A binder for this site on a probable nicotinate-nucleotide adenylyltransferase from Actinomycetota faces a mixed surface. Acidic and basic side chains lie among histidines, serines, a few aromatic rings and glycine-containing loops. Covering a polar group strips away its water, so the binder must offer a partner in exchange while also fitting the available space.

The target sequence: MSSAGGAAIGVLGSAFNPPHLGHLALAQEAAWQLGLEEVILVPTGNAPHKRIAEDPGREVRMEMTELAAADDDRFSVSALEVEREGPSYTYETLEALAEERADRELVFVMGADAAVGLESWRQPERVVELANIAVARRAGVSDAEVAATMRSLGCEGRATMLEMPQFGVSSSTVRERAGQGRPLRYLVPDAVAEMIEERGIYR

The starting nanobody: EVKLVESGGGLVQPGGSLRLSCAASGSIFSDYDMGWYRQTPGKQRDLVADITIVGKTNYGDSVKGRFTISRDNTKNTVYLQMNSLKPEDTAVYYCYGQHELGEPYWGQGTQVTVSS

In silico complex, binder last:
């Protein structure tokens, strides 16, 4: 395996509400296994098809995401969706990132449950045209289901199942703990925990 | 594959009660935030209630105090207890489930009709 083999850039989209160590571990595993030189974290902007629970606001989520990425040169944060007026669709985000990165190869990192539903997205053929796909396994979704969907979109040879441990940390758990005043250390990056505590986010 | 199956809809008189159920497939239920939206013809879907993986609940303003959402992870089922029903509660009720790295899953919907 070559960690320096490509100009490929990973893209990991999430609400980051808040960002937590599970997100960073996924980004790291994608970067390592696929030889990515960068993983761009993209906080969700206006996504009317997706509810963001206890949302402190897209600008706050952007700021927390920047804090989460700050200590790791492999990670960067894009404001593309946060700054976009109107609905945000993944194919549009990927088009913009492809232009910003001089048409470098992109790898879109997603959960297996999203991957098996990709055919129902807005312009799914455009998504798989713009990026190779890296899939984080989820309980209840088989590799075969993912492969079948990738085959139907004509991208099976450009989709990879990531090998990584399942992390038990979720944003919902972090938000509940924050609301209770419980420590967040070792669940989120320290800078994110500090911001949440100082500003009373999720209280 | 995640499937959401709603049941319990129907016709009820104003002031009555109804309990909706939504059964989710597989072990993924405990890792998903679950909830209910409703839709009347010609309008956008409105949030009714949701419940996070850790049991925290949230309600739309028009149903707060009358509806109660709960989940039973051993049965992979989310419930919506609807009390003091009003004609304005007439709608198709949709179950949904959402994971952090995925898109929401939607059920097929169940009709609730409140009429005298």
């Amino acid at each position: 395996m070559s960690s320096a083999g490509g100009a490929a850039i990973g893209v990991l989209g999430s609400a980051f509400n808040p960002p937590h160590l599970g997100h960073l571990a996924l980004a790291q595993e994608a970067a390592w296994q696929l030889g990515l030189e960068e993983v761009i974290l993209v906080p969700t902007g206006n996504a009317p098809h997706k509810r963001i629970a206890e949302d402190p606001g897209r600008e706050v989520r952007m700021e927390m995401t920047e804090l989460a990425a700050a200590d790791d040169d492999r990670f960067s944060v894009s404001a593309l969706e946060v700054e976009r007026e109107g609905p945000s669709y993944t194919y549009e985000t990927l088009e913009a990132l492809a232009e910003e990165r001089a048409d470098r190869e992109l790898v879109f990192v997603m959960g297996a449950d999203a991957a098996v539903g990709l055919e129902s997205w807005r312009q799914p053929e455009r998504v798989v045209e713009l990026a190779n796909i890296a899939v984080a396994r989820r309980a209840g979704v088989s590799d075969a289901e993912v492969a079948a969907t990738m085959r139907s979109l004509g991208c099976e040879g450009r989709a990879t199942m990531l090998e990584m441990p399942q992390f038990g940390v979720s944003s919902s758990t972090v938000r509940e703990r924050a609301g209770q005043g419980r420590p967040l250390r070792y669940l989120v990056p320290d800078a994110v925990a500090e911001m949440i505590e100082e500003r009373g986010i999720y209280r | 594959e995640v499937k959401l199956v709603e049941s319990g809809g129907g016709l009820v008189q104003p002031g009555g009660s109804l309990r909706l159920s939504c059964a989710a497939s597989g072990s993924i239920f405990s890792d998903y935030d679950m909830g209910w939206y409703r839709q009347t013809p010609g309008k956008q879907r409105d949030l009714v209630a949701d419940i996070t993986i850790v049991g925290k609940t949230n309600y739309g303003d028009s149903v707060k105090g009358r509806f109660t959402i709960s989940r039973d992870n051993t049965k992979n089922t989310v419930y919506l207890q609807m009390n003091s029903l009003k004609p304005e509660d007439t709608a198709v009720y949709y179950c949904y489930g959402q994971h952090e790295l995925g898109e929401p899953y939607w059920g097929q919907g169940t009709q609730v009709t409140v009429s005298s």

All structures here are computed, and each change in binding is a prediction rather than a measurement. Residues are numbered sequentially along each chain, not by an antibody scheme. Every design is made from the best one so far, the baseline, and compared with it.

## Design 1: Positions 28, 53 and 101

The edits are I28->L, I53->Y and L101->F, one in each binding loop. In CDR1, I28 grazes target A139 and G140. In CDR2, I53 rests on target S172. In CDR3, L101 lies against target R138 and forms a backbone-to-backbone hydrogen bond with target G111.

The design scores far below the baseline, and its pose is uncertain. The two new rings may be too bulky, but no single edit can be blamed.

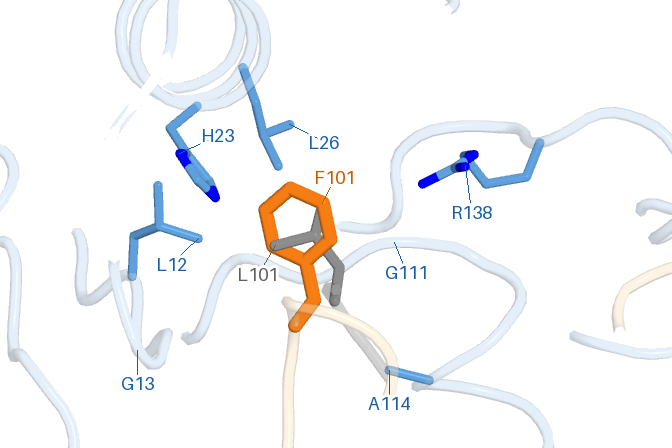
L101->F near target H23, G111, A114 and R138, with the old side chain gray, the new one orange and target residues blue. Here and below, any dashes link polar atoms that lie close in one sampled model; the text follows the consensus of the predictions, so the two can differ.

## Design 2: Positions 27, 58 and 102

S27->T, N58->E and G102->Y alter three lightly engaged residues. S27 brushes target A139 and G140, N58 brushes target R51, and G102 just reaches target K50, D113 and A114.

Together the edits score below the baseline. The binder cannot be placed reliably, so contacts offer no explanation.

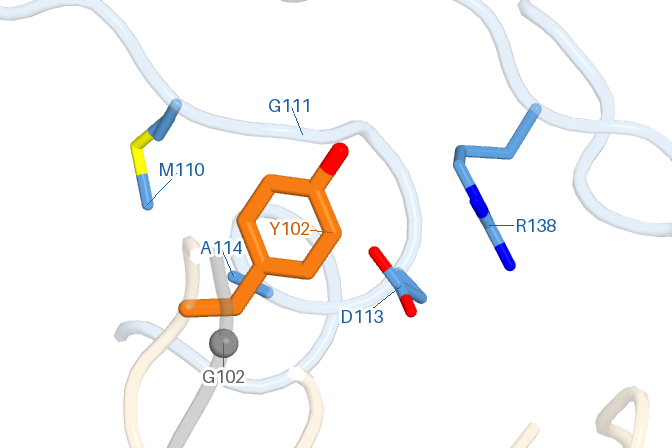
G102->Y with target M110, G111, D113, A114 and R138.

## Design 3: Position 103

E103->L replaces a CDR3 glutamate that hydrogen-bonds to target H49 and leans on target W121.

This design scores far below the baseline, with no dependable pose. Leucine could still meet a tryptophan ring but has no side-chain hydrogen bonds to offer, which suggests that the polar tip matters here.

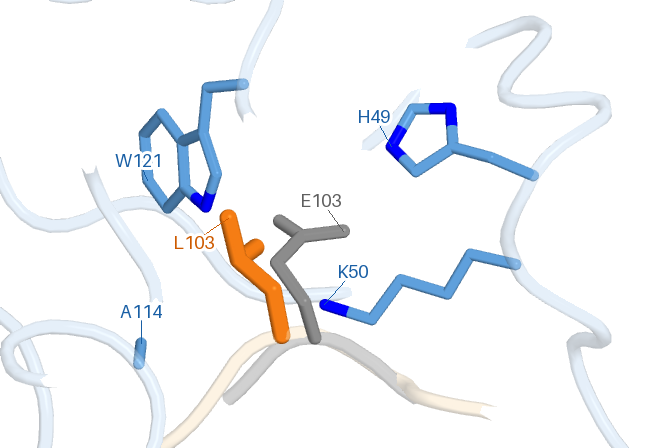
E103->L, laid onto the earlier pose, with target H49, K50 and W121.

## Design 4: Position 101

L101->E puts an acid in place of the leucine that meets target R138 and the backbone of target G111.

The result scores far above the baseline and replaces it. E101 hydrogen-bonds to the G111 backbone and sits against target A114. Nearby, binder E100 gains a backbone bond with target A15, and binder E103 exchanges its bond to target H49 for contact with target Y89. In CDR1, I28 now meets target D113. A carboxylate probably suits the exposed backbone here, and the loop appears to settle differently around it.

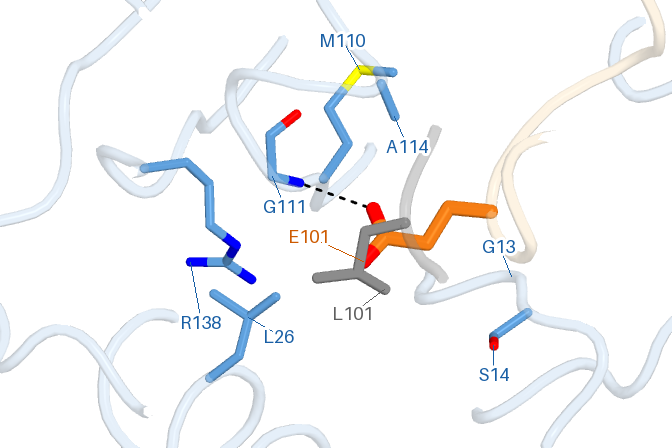
L101->E with target G13, S14, G111, A114 and R138.

## Design 5: Position 102

G102->S adds a small polar side chain to a CDR3 glycine that now only skims target K50 and W121.

It scores far below the baseline. S102 makes a hydrogen bond to target D113, but binder H99 and E101 both lose contact with target A114. Glycine allows backbone angles that other residues resist, so the new bond may come at the cost of the loop's shape.

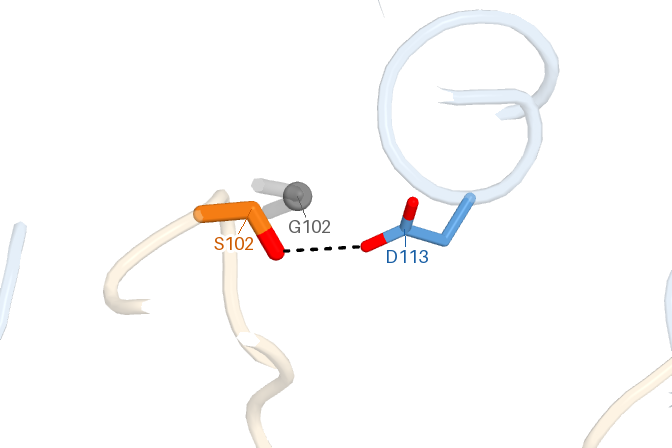
G102->S beside target D113, with the old binder laid onto the new pose.

## Design 6: Positions 31, 53 and 101

This design combines D31->G, I53->G and E101->L. D31 in CDR1 presses against target D113, acid beside acid. I53 touches target S172, and E101 engages target G111 and A114.

The combination scores far below the baseline. G31 holds no steady contact, G53 hardly reaches S172, and binder S27 and I28 lose contacts too. L101 nestles among target G13, F108, M110, A114 and W121, yet this largely nonpolar packing does not rescue the design. Losing the glutamate is a plausible cause, given design 4, though the glycines may contribute.

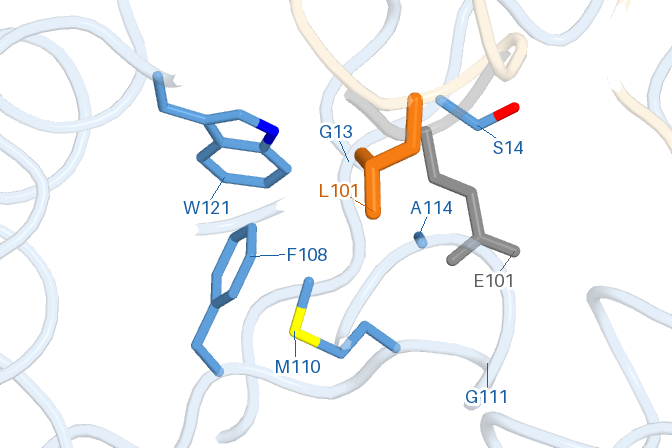
E101->L among target G13, F108, M110, A114 and W121.

## Design 7: Positions 27, 101 and 103

The edits are S27->N, E101->W and E103->Y. S27 hydrogen-bonds to target E145 and the G140 backbone, and E101 to the target's G111 backbone. E103 lies against target Y89 and W121 while bonding to the backbone of T90 and R122.

The design scores far below the baseline and has no trustworthy pose. Exchanging two backbone-binding carboxylates for large rings probably costs both bonds and fit, although the edits cannot be separated.

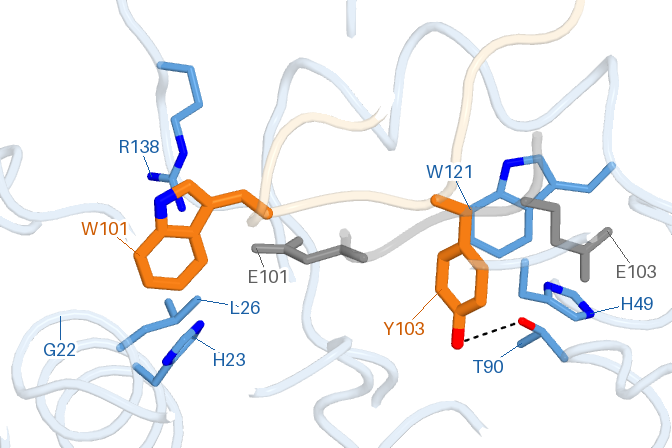
E101->W and E103->Y with target H23, H49, T90, W121 and R138.

## Design 8: Position 31

D31->L removes the binder's negative charge next to target D113.

It scores below the baseline. L31 still touches D113, but binder D50 loses packing with target R51, and binder E101 with target A114. Relieving repulsion is apparently not enough, perhaps because leucine covers a carboxylate without offering it a hydrogen bond.

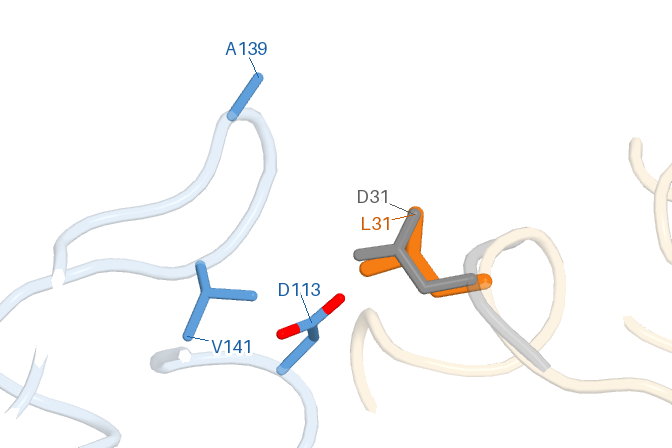
D31->L with target D113, A139 and V141.

## Design 9: Positions 27, 102 and 104

S27->A, G102->Y and P104->I come together. S27 bonds to target G140 and E145, G102 is in slight contact with target K50 and W121, and P104 rests on that same lysine.

The trio scores far below the baseline, and its placement is unreliable. It removes a bonding hydroxyl along with the glycine and proline that may shape CDR3, and any of these losses could matter.

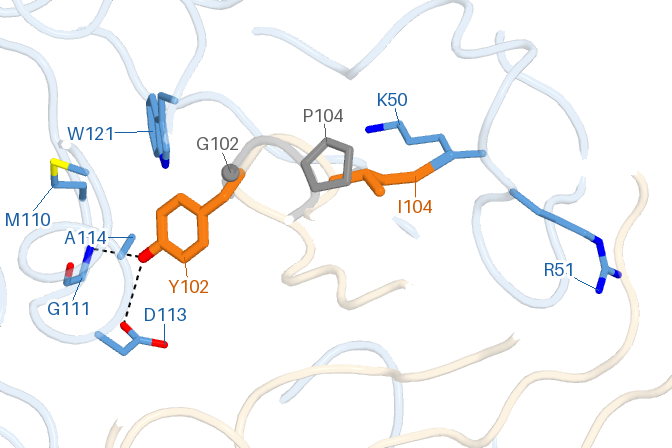
G102->Y and P104->I with target K50, R51, D113 and W121.

## Design 10: Positions 27, 56 and 100

The edits are S27->H, K56->T and E100->Y. S27 bonds to target G140 and E145, and K56 in CDR2 forms a salt bridge with target E54. E100 hydrogen-bonds to target H23 and S171 and, backbone to backbone, to A15.

Again the design scores far below the baseline, without a credible pose. Three polar attachments change at once, so their separate costs are unknown.

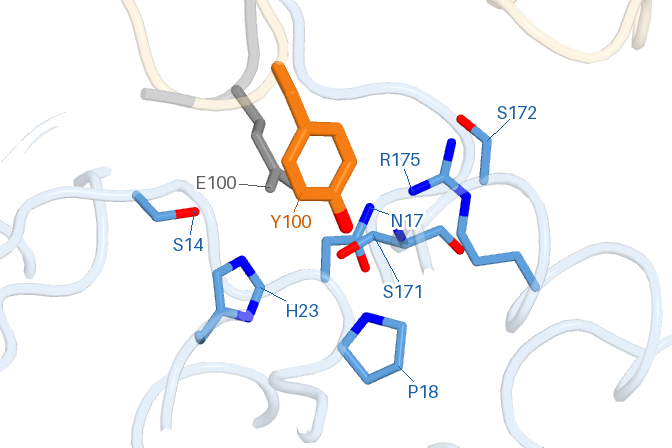
E100->Y, laid onto the earlier pose, with target S14, H23, S171 and R175.

## Design 11: Position 102

G102->Q places a long, flexible amide where glycine skims target K50 and W121.

The design scores below the baseline, and the pose shifts. Q102 makes only glancing contact with target G13, S14 and K50. Binder D31 gains a salt bridge with target R138, but binder S27 loses target E145 and I28 loses target V116. The binder seems to accommodate the side chain by moving, at a net cost.

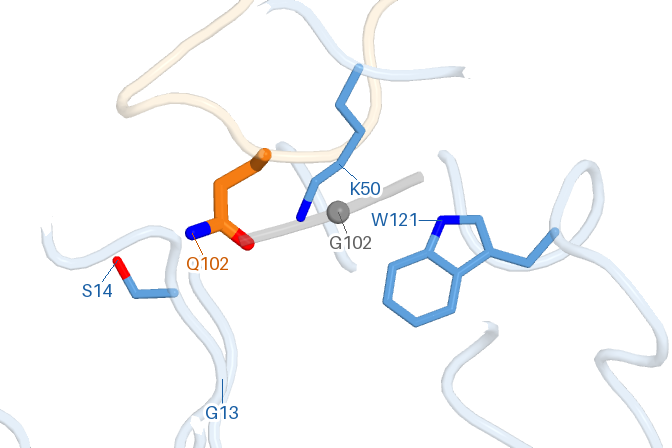
G102->Q with target G13, S14, K50 and W121.

## Design 12: Position 100

E100->F changes only the glutamate that bonds to target A15, H23 and S171.

This single edit scores far below the baseline and leaves the pose in doubt. A phenyl ring cannot replace the carboxylate's bonds to histidine and serine, so this polar pocket probably favors the acid.

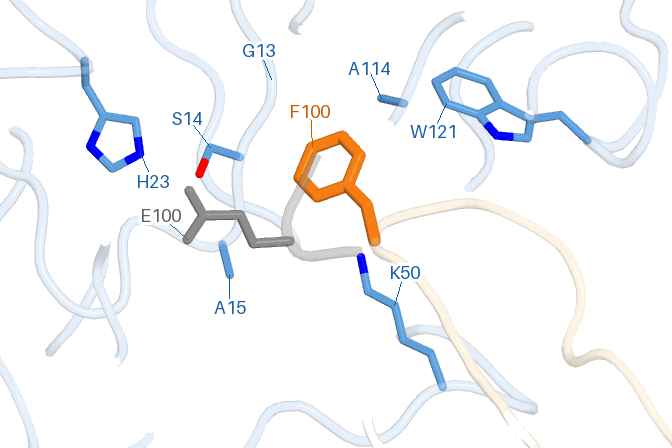
E100->F with target S14, A15, H23 and K50.

## Design 13: Position 98

Q98->Y replaces a glutamine near the start of CDR3 that scarcely reaches target K50 and R51.

The design scores above the baseline and takes its place. Y98 lies against target A47 and K50. Binder Y37 and Y96 also close onto K50, and Y37 bonds to the target's R51 backbone, while binder L47 and D50 lose packing with R51. Lysine has a long hydrocarbon stem and a positive tip, both of which suit aromatic rings, and this likely explains the gain.

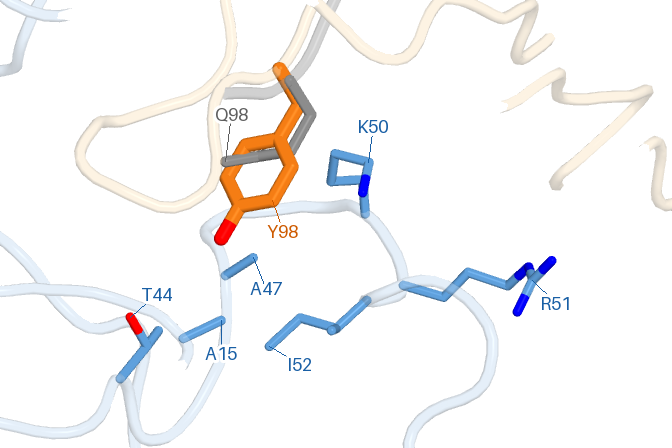
Q98->Y with target A47, K50, R51 and I52.

## Design 14: Position 102

G102->V introduces a branched, nonpolar side chain where glycine lightly touches target W121.

It scores far below the baseline. V102 does pack against W121, but binder H99 loses target A114 and binder D31 loses packing with target D113. Serine, glutamine and valine differ in chemistry and all do worse, which points to a need for glycine's small size or backbone freedom.

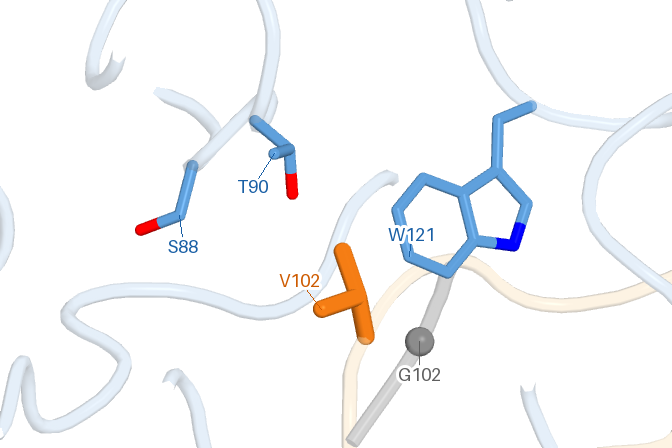
G102->V with target S88, T90 and W121.

## Design 15: Position 98

Y98->K exchanges the ring lying against target A47 and K50 for a flexible, positive chain.

The result scores far below the baseline. K98 keeps contact with K50 but not A47. The lost ring surface and the pairing of two lysines are both likely costs.

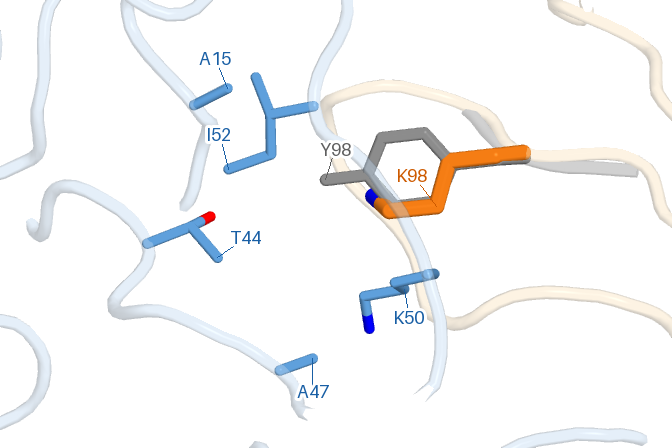
Y98->K with target T44, A47, K50 and I52.

## Design 16: Positions 31, 53 and 105

The edits are D31->N, I53->D and Y105->F. D31 sits against the like-charged target D113, I53 against target S172, and Y105, at the end of CDR3, against target S120.

This design scores above the baseline, and all three edits are kept. N31 hydrogen-bonds to D113, D53 hydrogen-bonds to S172, and F105 retains the S120 contact. Binder E101 also gains a salt bridge with target R138. Asparagine plausibly supplies what leucine could not, removing the charge while donating a bond, but no edit here is tested alone.

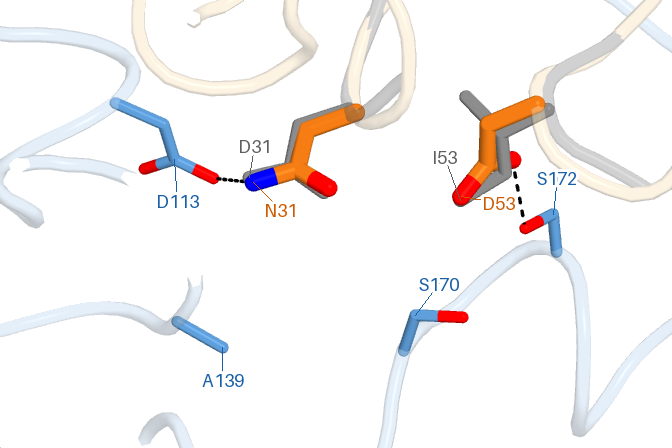
D31->N and I53->D with target D113, A139, S170 and S172.

## What the target wants

The best design carries D31->N, I53->D, Q98->Y, L101->E and Y105->F. It scores far above the starting nanobody, and its interface is predicted with confidence.

The final sequence: EVKLVESGGGLVQPGGSLRLSCAASGSIFSNYDMGWYRQTPGKQRDLVADITDVGKTNYGDSVKGRFTISRDNTKNTVYLQMNSLKPEDTAVYYCYGYHEEGEPFWGQGTQVTVSS

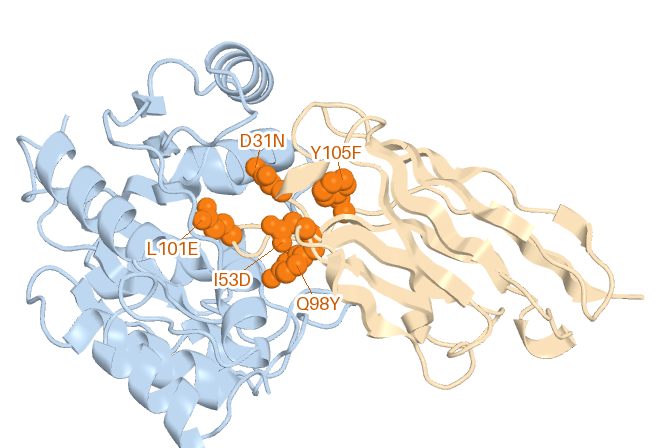
The final complex, with the target pale blue, the binder pale orange and the side chains that differ from the start as orange spheres.

The predictions favor three glutamates in CDR3. E100 bonds to target S14, H23 and S171. E101 reaches the target's G111 backbone and R138, despite lying near its D113. E103 bonds to the backbone of target T90 and R122. Within this run of acids, position 102 does best as glycine.

Target K50 favors an aromatic neighbor at binder position 98, supported by binder Y37, Y96, P104 and W106. Around the edges, the model pairs binder D50 with target R51, binder K56 with target E54, and binder S27 with target G140 and E145. Small polar residues at binder positions 31 and 53 appear to suit target D113 and S172, though that evidence comes from a combined edit.

The predictions disfavor nonpolar or aromatic replacements for the three glutamates, every side chain tried at 102, lysine at 98 and leucine at 31. A new contact is worth little if the loop gives up its existing fit to make it.